Biochemist: The target is a Par3/HAL N-terminal domain-containing protein from Pelagomonadales, possibly just one domain of it.

Target sequence: MLDVVVRDKCIKVSCGAATQRVKWLGHVGIARYDDKTYQGWKQLGVPTKITKADGVELDPGAVVREVLNDGDTVYVSHSLEPQDAERQD

Starting nanobody, numbered sequentially along the chain: QVQLVETGGGLVQAGGSLRLSCAASGNISNIIAEGWYRQAPGKQRELVAAIIPGGVIIYADSVQGRFTISRDNAKNAVYLQMNSLTPEDTAVYFCNAVRLLNLPRGEWEDYWGQGTQVTVSS

Structural biologist: Every structure and outcome here is a computer prediction, with no binding measurements behind it.

Biochemist: Do I52A and Y59N in CDR2, with W108I in CDR3, give the nanobody better predicted affinity?

Structural biologist: No, poorer. Each mutation shrinks a side chain, but neither sequence settles into a reliable position on the target, so contacts can't explain the loss. The starting design remains the parent sequence.

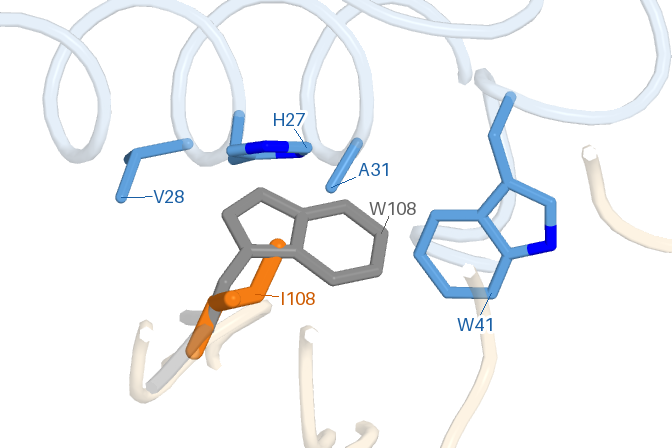
W108I in an overlay near target His27, Val28, Ala31 and Trp41, with the old side chain gray, the new one orange and target residues blue. These views use one predicted model apiece and draw its polar contacts as dashes; the description keeps to bonds found in a majority of the models.

Biochemist: How does predicted affinity change with G106R in CDR3?

Structural biologist: It rises, and this mutant becomes the parent sequence. With glycine there is no well-defined complex. Arg106 lies against target Leu80 and Gln83 and hydrogen-bonds to the backbone of Glu81. Its long side chain and polar tip plausibly give the loop an anchor that glycine cannot.

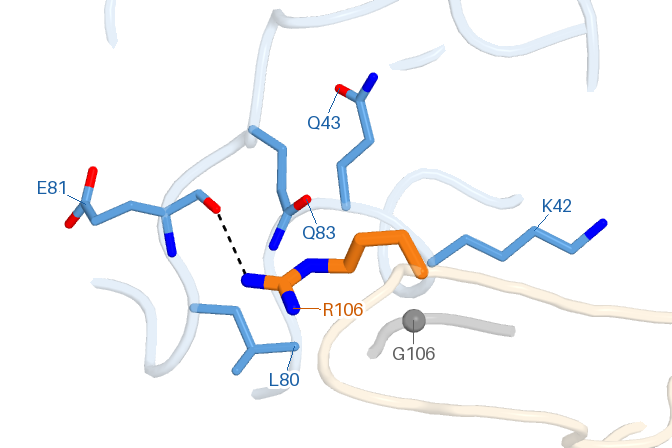
G106R in an overlay with target Lys42, Gln43, Leu80, Glu81 and Gln83.

Biochemist: Would P53F in CDR2 hurt the binder's grip?

Structural biologist: No, predicted binding holds steady. Proline touches target Trp41, and phenylalanine also reaches His27 and Val46. However, binder Val98 loses contact with target Lys42, which may offset the gain. Proline stays.

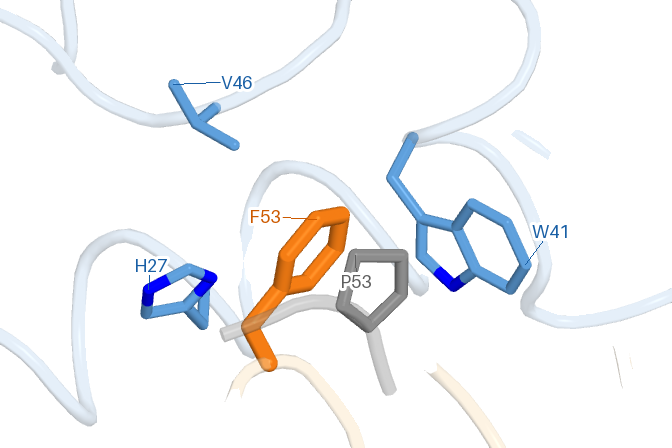
P53F with target His27, Trp41 and Val46.

Biochemist: How does W108F in CDR3 compare with the parent sequence?

Structural biologist: It probably matches it. Either ring rests against target Trp41 and Lys42, so tryptophan's extra bulk seems dispensable here. With nothing gained, Trp108 is retained.

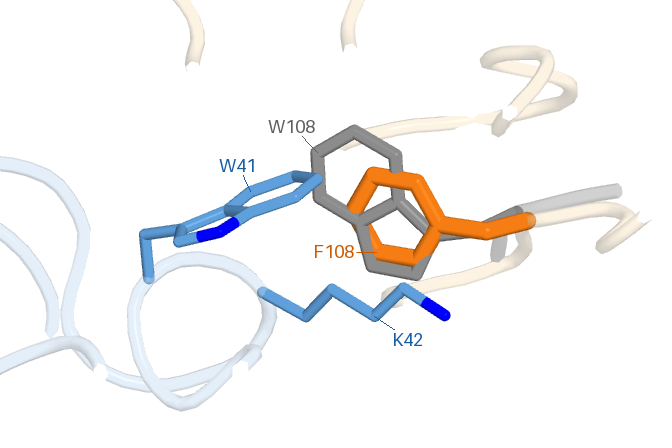
W108F with target Trp41 and Lys42.

Biochemist: Do I32S and A33V in CDR1, together with W108Y, improve affinity?

Structural biologist: No, predicted affinity is poorer, and the mutant has no dependable binding position. All three original residues touch target Trp41, and Trp108 also meets Lys42. Disturbing that nonpolar cluster may be the cause, though I can't single out one mutation.

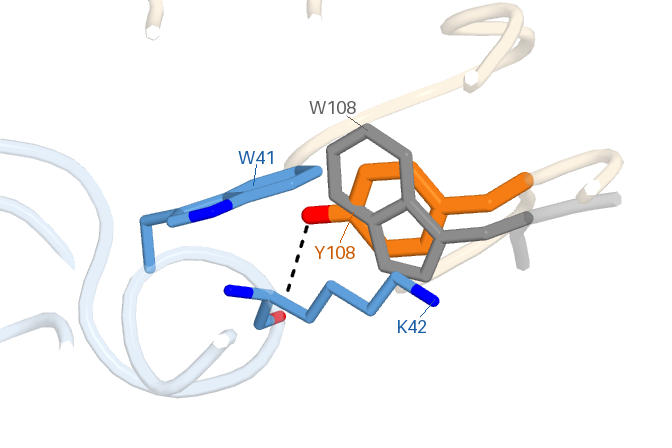
W108Y with target Trp41 and Lys42.

Biochemist: What happens to predicted affinity with V56Y, I58A and Y59D in CDR2?

Structural biologist: It rises sharply, making this the new parent sequence. Val56 touches target His27, whereas tyrosine spans both His27 and Trp24. Position 58 trades target Val28 for Tyr38. Position 59, previously without a steady partner, forms a backbone hydrogen bond to that same Tyr38.

Nearby, binder Ile52 shifts from target Trp41 to Val28, and the binder's framework residues Tyr37 and Leu47 meet target Thr37. This face of the nanobody seems to reseat, and the credit belongs to the mutations as a group.

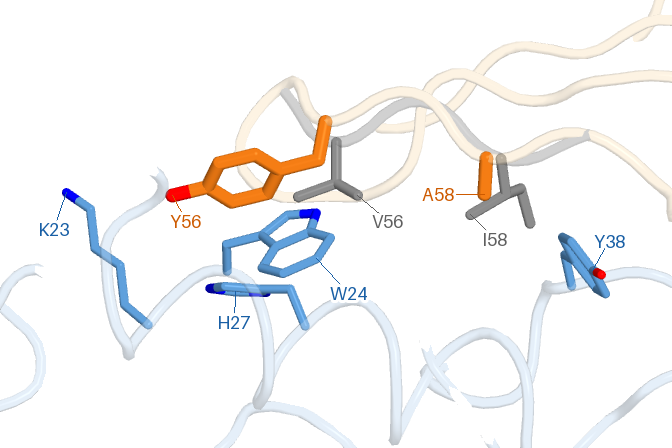
V56Y and I58A in an overlay with target Lys23, Trp24, His27 and Tyr38.

Biochemist: Would I52T, P53Q and Y56I weaken the grip?

Structural biologist: Yes, severely, according to the prediction, which no longer places the binder reliably. In the parent sequence, Ile52 covers target His27, Val28 and Ala31. Pro53 touches target Trp41 and has a backbone hydrogen bond to His27, while Tyr56 lies against target Trp24 and His27. Adding polar groups and removing a ring together probably spoils the fit to this helix.

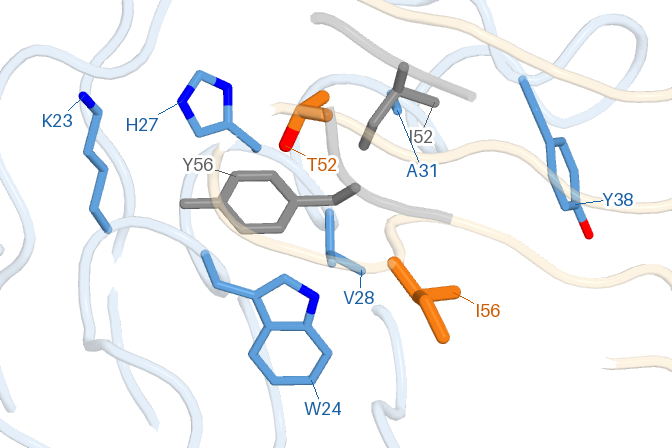
Y56I and I52T with target Lys23, Trp24, His27, Val28, Ala31 and Tyr38.

Biochemist: How does a mutant with Y56V, plus L103Y and D110G in CDR3, compare?

Structural biologist: It probably falls far short of the parent sequence, and its placement becomes uncertain. It gives up the ring against target Trp24 and His27, enlarges the leucine beside target Gly45 and Leu80, and removes Asp110's salt bridge to target Lys42. Any of these could contribute.

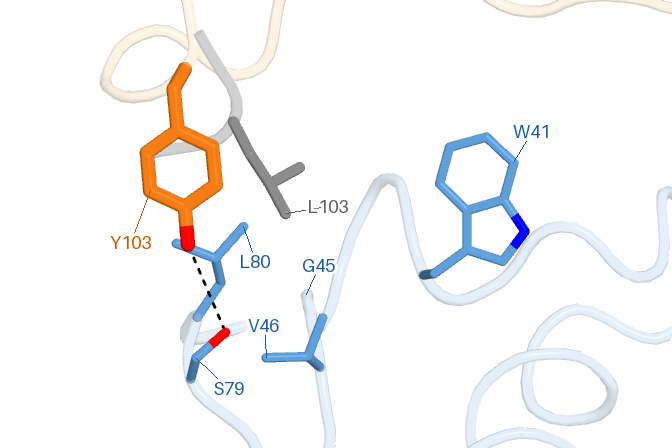
L103Y with target Trp41, Gly45, Val46, Ser79 and Leu80.

Biochemist: Does I57P in CDR2 give better affinity than the parent sequence?

Structural biologist: Yes, predicted affinity is better, and Pro57 is carried forward. Neither residue makes steady contact with the target, so the effect looks indirect, perhaps through proline restricting the loop's backbone. Binder Leu47 gains contact with target Lys36, binder Ala50 with target Tyr38, and binder Leu103 with target Trp41. Meanwhile, binder Tyr37 loses target Thr37 and its hydrogen bond to Gln39, and Pro53 loses its backbone bond to target His27.

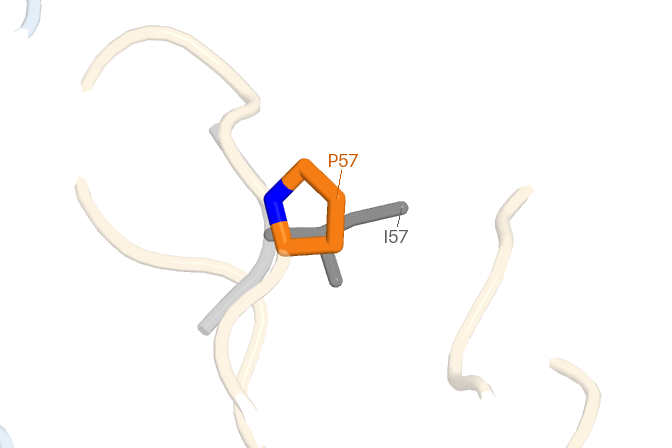
I57P, with no target residue near enough to be drawn.

Biochemist: What does P53V do to predicted affinity?

Structural biologist: It falls steeply. Valine still touches target Trp41, and binder Trp108 even gains contact with that ring, so the contacts don't explain it. Proline may help shape CDR2, although phenylalanine is tolerated in the earlier parent sequence.

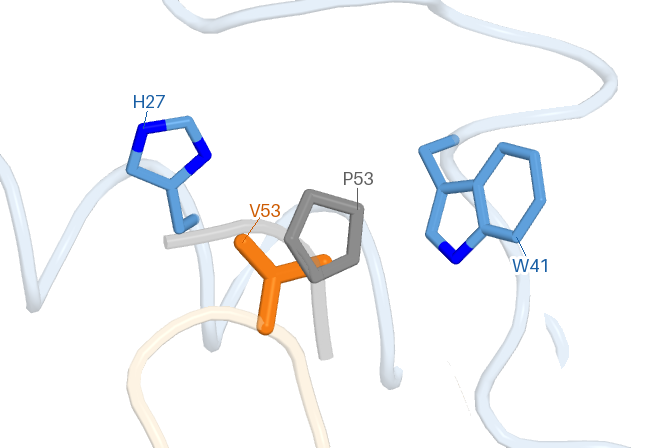
P53V with target His27 and Trp41.

Biochemist: Would L103V hurt the grip?

Structural biologist: Yes, it is expected to weaken binding. Leucine reaches target Trp41, Gly45 and Leu80, while valine only grazes Leu80. Both are hydrophobic, so the likely problem is that valine is too short to fill the space.

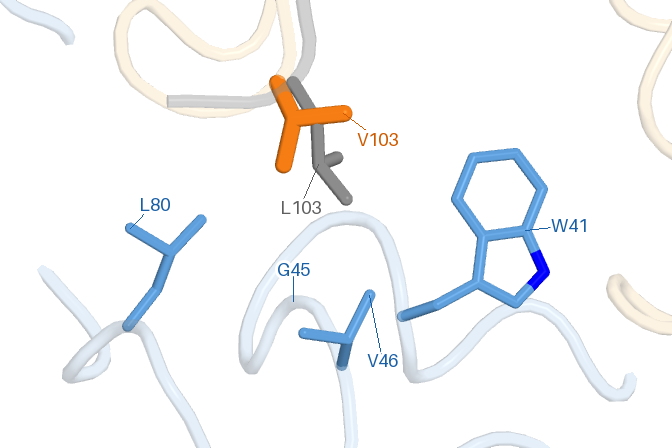
L103V with target Trp41, Gly45, Val46 and Leu80.

Biochemist: How does Y56T measure up against the parent sequence?

Structural biologist: It probably performs far worse. Threonine hydrogen-bonds to target Trp24, but tyrosine's packing against Trp24 and His27 disappears, and binder Ile52 also loses His27. A small polar group appears to be a poor substitute for a broad ring against these aromatic residues.

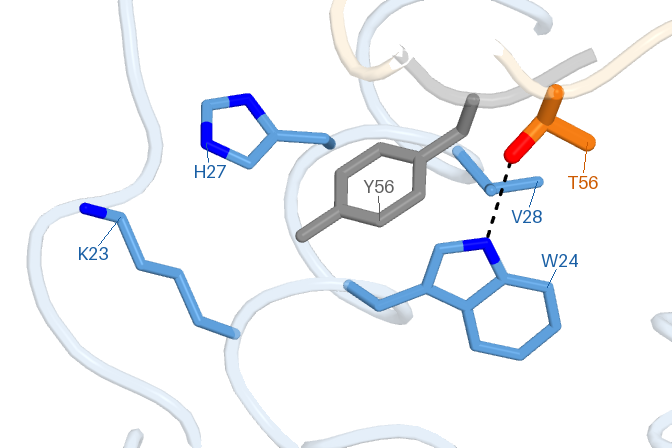
Y56T with target Lys23, Trp24, His27 and Val28.

Biochemist: Does D110S give better affinity?

Structural biologist: No, predicted affinity is poorer. Aspartate forms a salt bridge with target Lys42, whereas the shorter, neutral serine finds no lasting partner. That suggests the charge pair is useful.

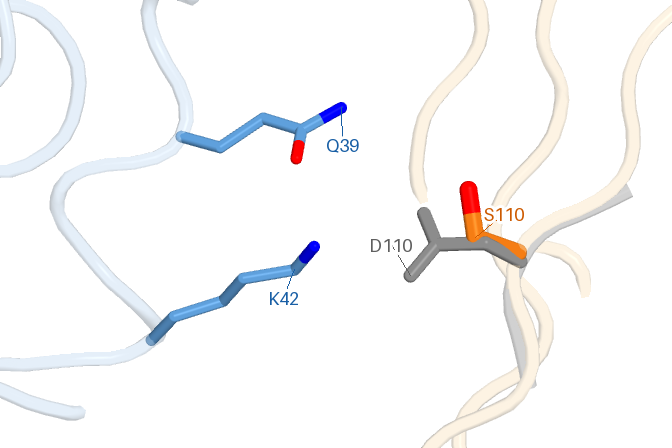
D110S with target Gln39 and Lys42.

Biochemist: How does predicted affinity respond to A33L?

Structural biologist: It drops a long way. Alanine sits against target Trp41, but leucine makes no steady target contact. Neighbouring binder Ile32 loses Trp41 too, and Pro53's new contact with target His27 doesn't compensate. I infer that the larger side chain doesn't fit and displaces CDR1.

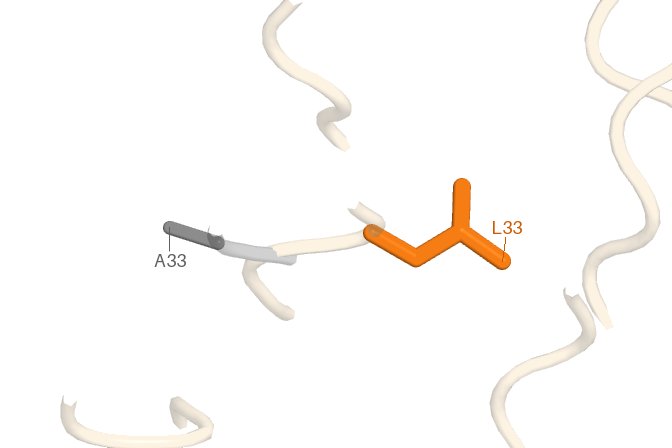
A33L in an overlay, with no target residue near enough to be drawn.

Biochemist: Would D110Y weaken the hold on the target?

Structural biologist: Yes, the predicted loss is large, and no trustworthy complex emerges. Like serine, tyrosine cannot form the salt bridge to target Lys42. Its bulk may also be hard to accommodate, which would account for the greater penalty.

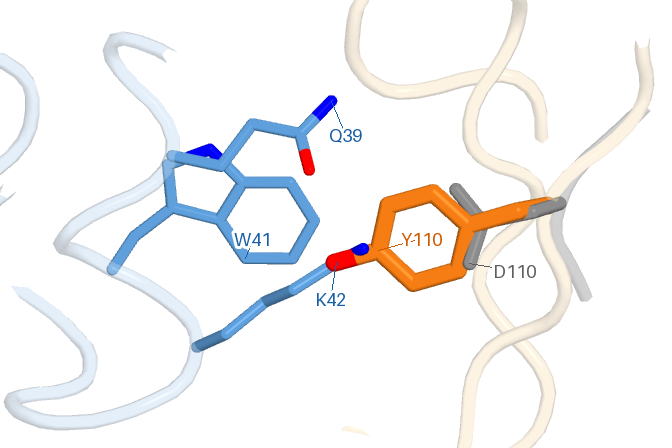
D110Y in an overlay with target Gln39, Trp41 and Lys42.

Biochemist: How does P104I in CDR3 compare with the parent sequence?

Structural biologist: They are probably about equal. Both residues merely brush target Leu80, suggesting a tolerant position at the edge of the interface. Binder Leu103 loses contact with target Trp41, at no evident cost. Pro104 stays.

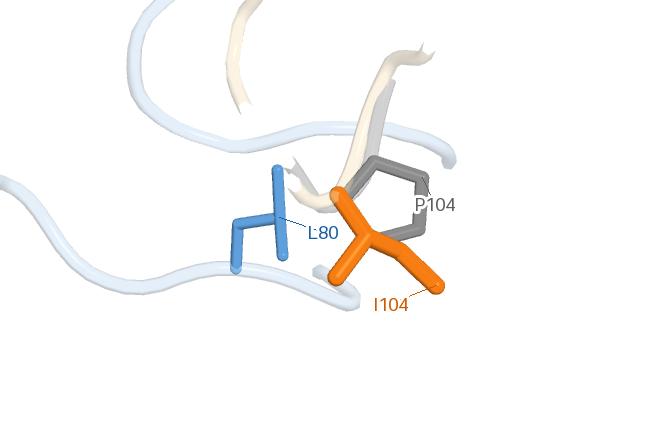
P104I with target Leu80.

Biochemist: Does P53L improve affinity?

Structural biologist: No, predicted affinity is much poorer. Leucine keeps the contact with target Trp41, as valine does, so again the contacts offer no explanation. Being nonpolar is apparently not enough at this position.

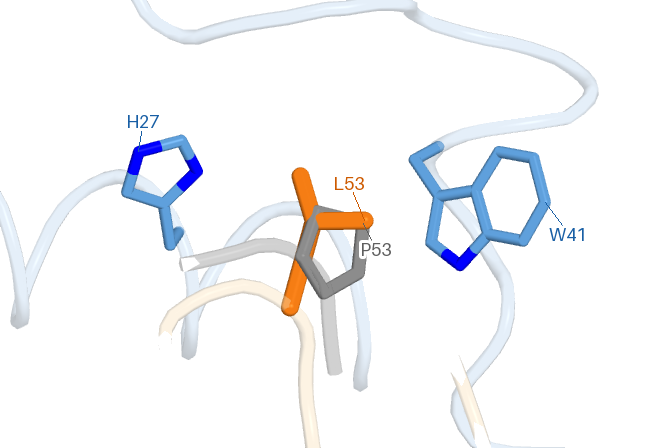
P53L with target His27 and Trp41.

Biochemist: What is the predicted effect of I32D and Y56D, with N96K in CDR3?

Structural biologist: Affinity is predicted to fall sharply. Asp32 loses isoleucine's contact with target Trp41, and Asp56 keeps target Trp24 but loses His27. Lys96 preserves asparagine's hydrogen bond to target Gln39, yet brings a positive charge close to target Lys42. Binder Leu100 picks up target Trp41, while Leu103 loses target Leu80. Both poorer packing and repulsion are plausible, and this mutant can't separate them.

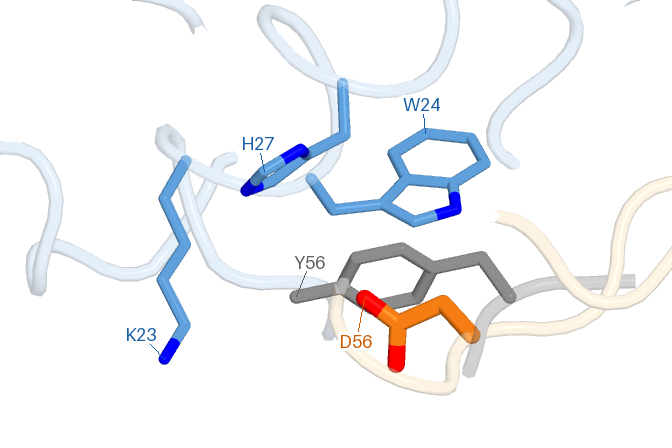
Y56D with target Lys23, Trp24 and His27.

Biochemist: Would V98H in CDR3 hurt the grip?

Structural biologist: Yes, modelled binding weakens. Histidine keeps valine's contact with target Trp41 and adds packing and a hydrogen bond with Gln39. Binder Tyr37 also bonds to target Gln39, the Pro53 backbone bond to target His27 returns, and Trp108 meets target Trp41. However, binder Asn96 loses its hydrogen bond to Gln39. That loss, or crowding by a polar ring, may outweigh the added contacts.

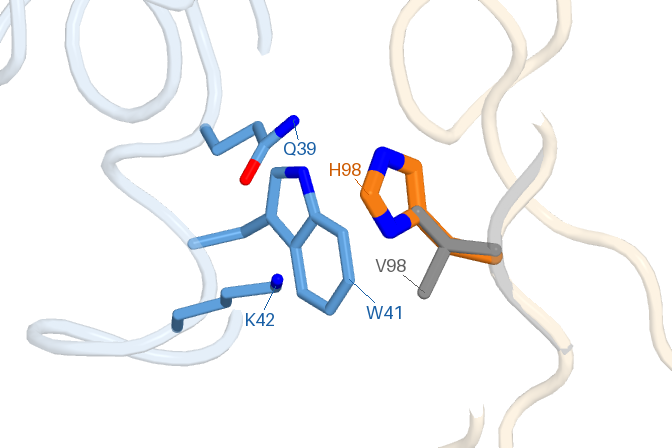
V98H with target Gln39, Trp41 and Lys42.

Biochemist: Which design comes out best overall?

Structural biologist: The one carrying V56Y, I57P, I58A, Y59D and G106R. It has a confidently modelled interface and is predicted to bind far better than the starting nanobody.

Its sequence is: QVQLVETGGGLVQAGGSLRLSCAASGNISNIIAEGWYRQAPGKQRELVAAIIPGGYPADADSVQGRFTISRDNAKNAVYLQMNSLTPEDTAVYFCNAVRLLNLPRREWEDYWGQGTQVTVSS

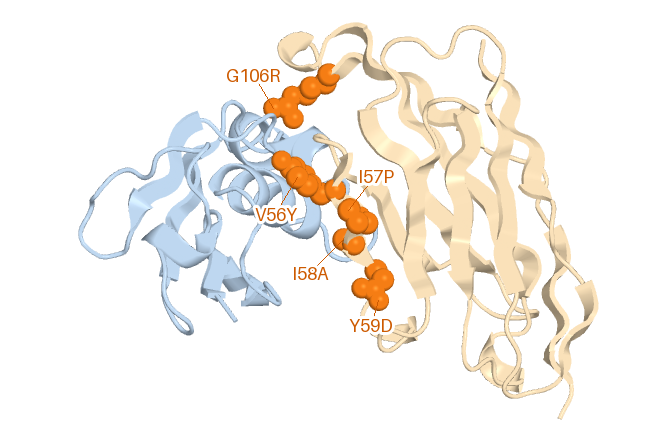
The final complex, with the target pale blue, the binder pale orange and side chains that differ from the start as orange spheres.

Biochemist: So what does this target want from a binder?

Structural biologist: The predictions favor closely fitting nonpolar side chains around target Trp41, supplied by binder Ile32, Ala33, Pro53, Val98 and Leu103. Size matters here: position 33 does better small, while 103 needs leucine's reach, which extends to target Gly45 and Leu80.

Along the target helix, they favor an aromatic ring at binder position 56 against Trp24 and His27, with Ile52 covering His27, Val28 and Ala31. Binder Leu47, Ala50 and Ala58 gather around target Tyr38, and position 59 adds a backbone hydrogen bond, so aspartate's charge isn't shown to matter. Proline at 57 appears to help indirectly.

In CDR3, the favored polar anchors are Arg106 to the backbone of target Glu81, Asp110 to target Lys42, and Asn96 to target Gln39. Trp108 also rests against that lysine. Phenylalanine at 108 looks tolerable in an earlier parent sequence, and isoleucine at 104 in the final one.

The predictions argue against leucine at 33, valine or leucine at 53, threonine at 56, histidine at 98, shortening Leu103 and removing the negative charge at 110. A positive charge near target Lys42 is also suspect, though that evidence comes only from a combined mutant.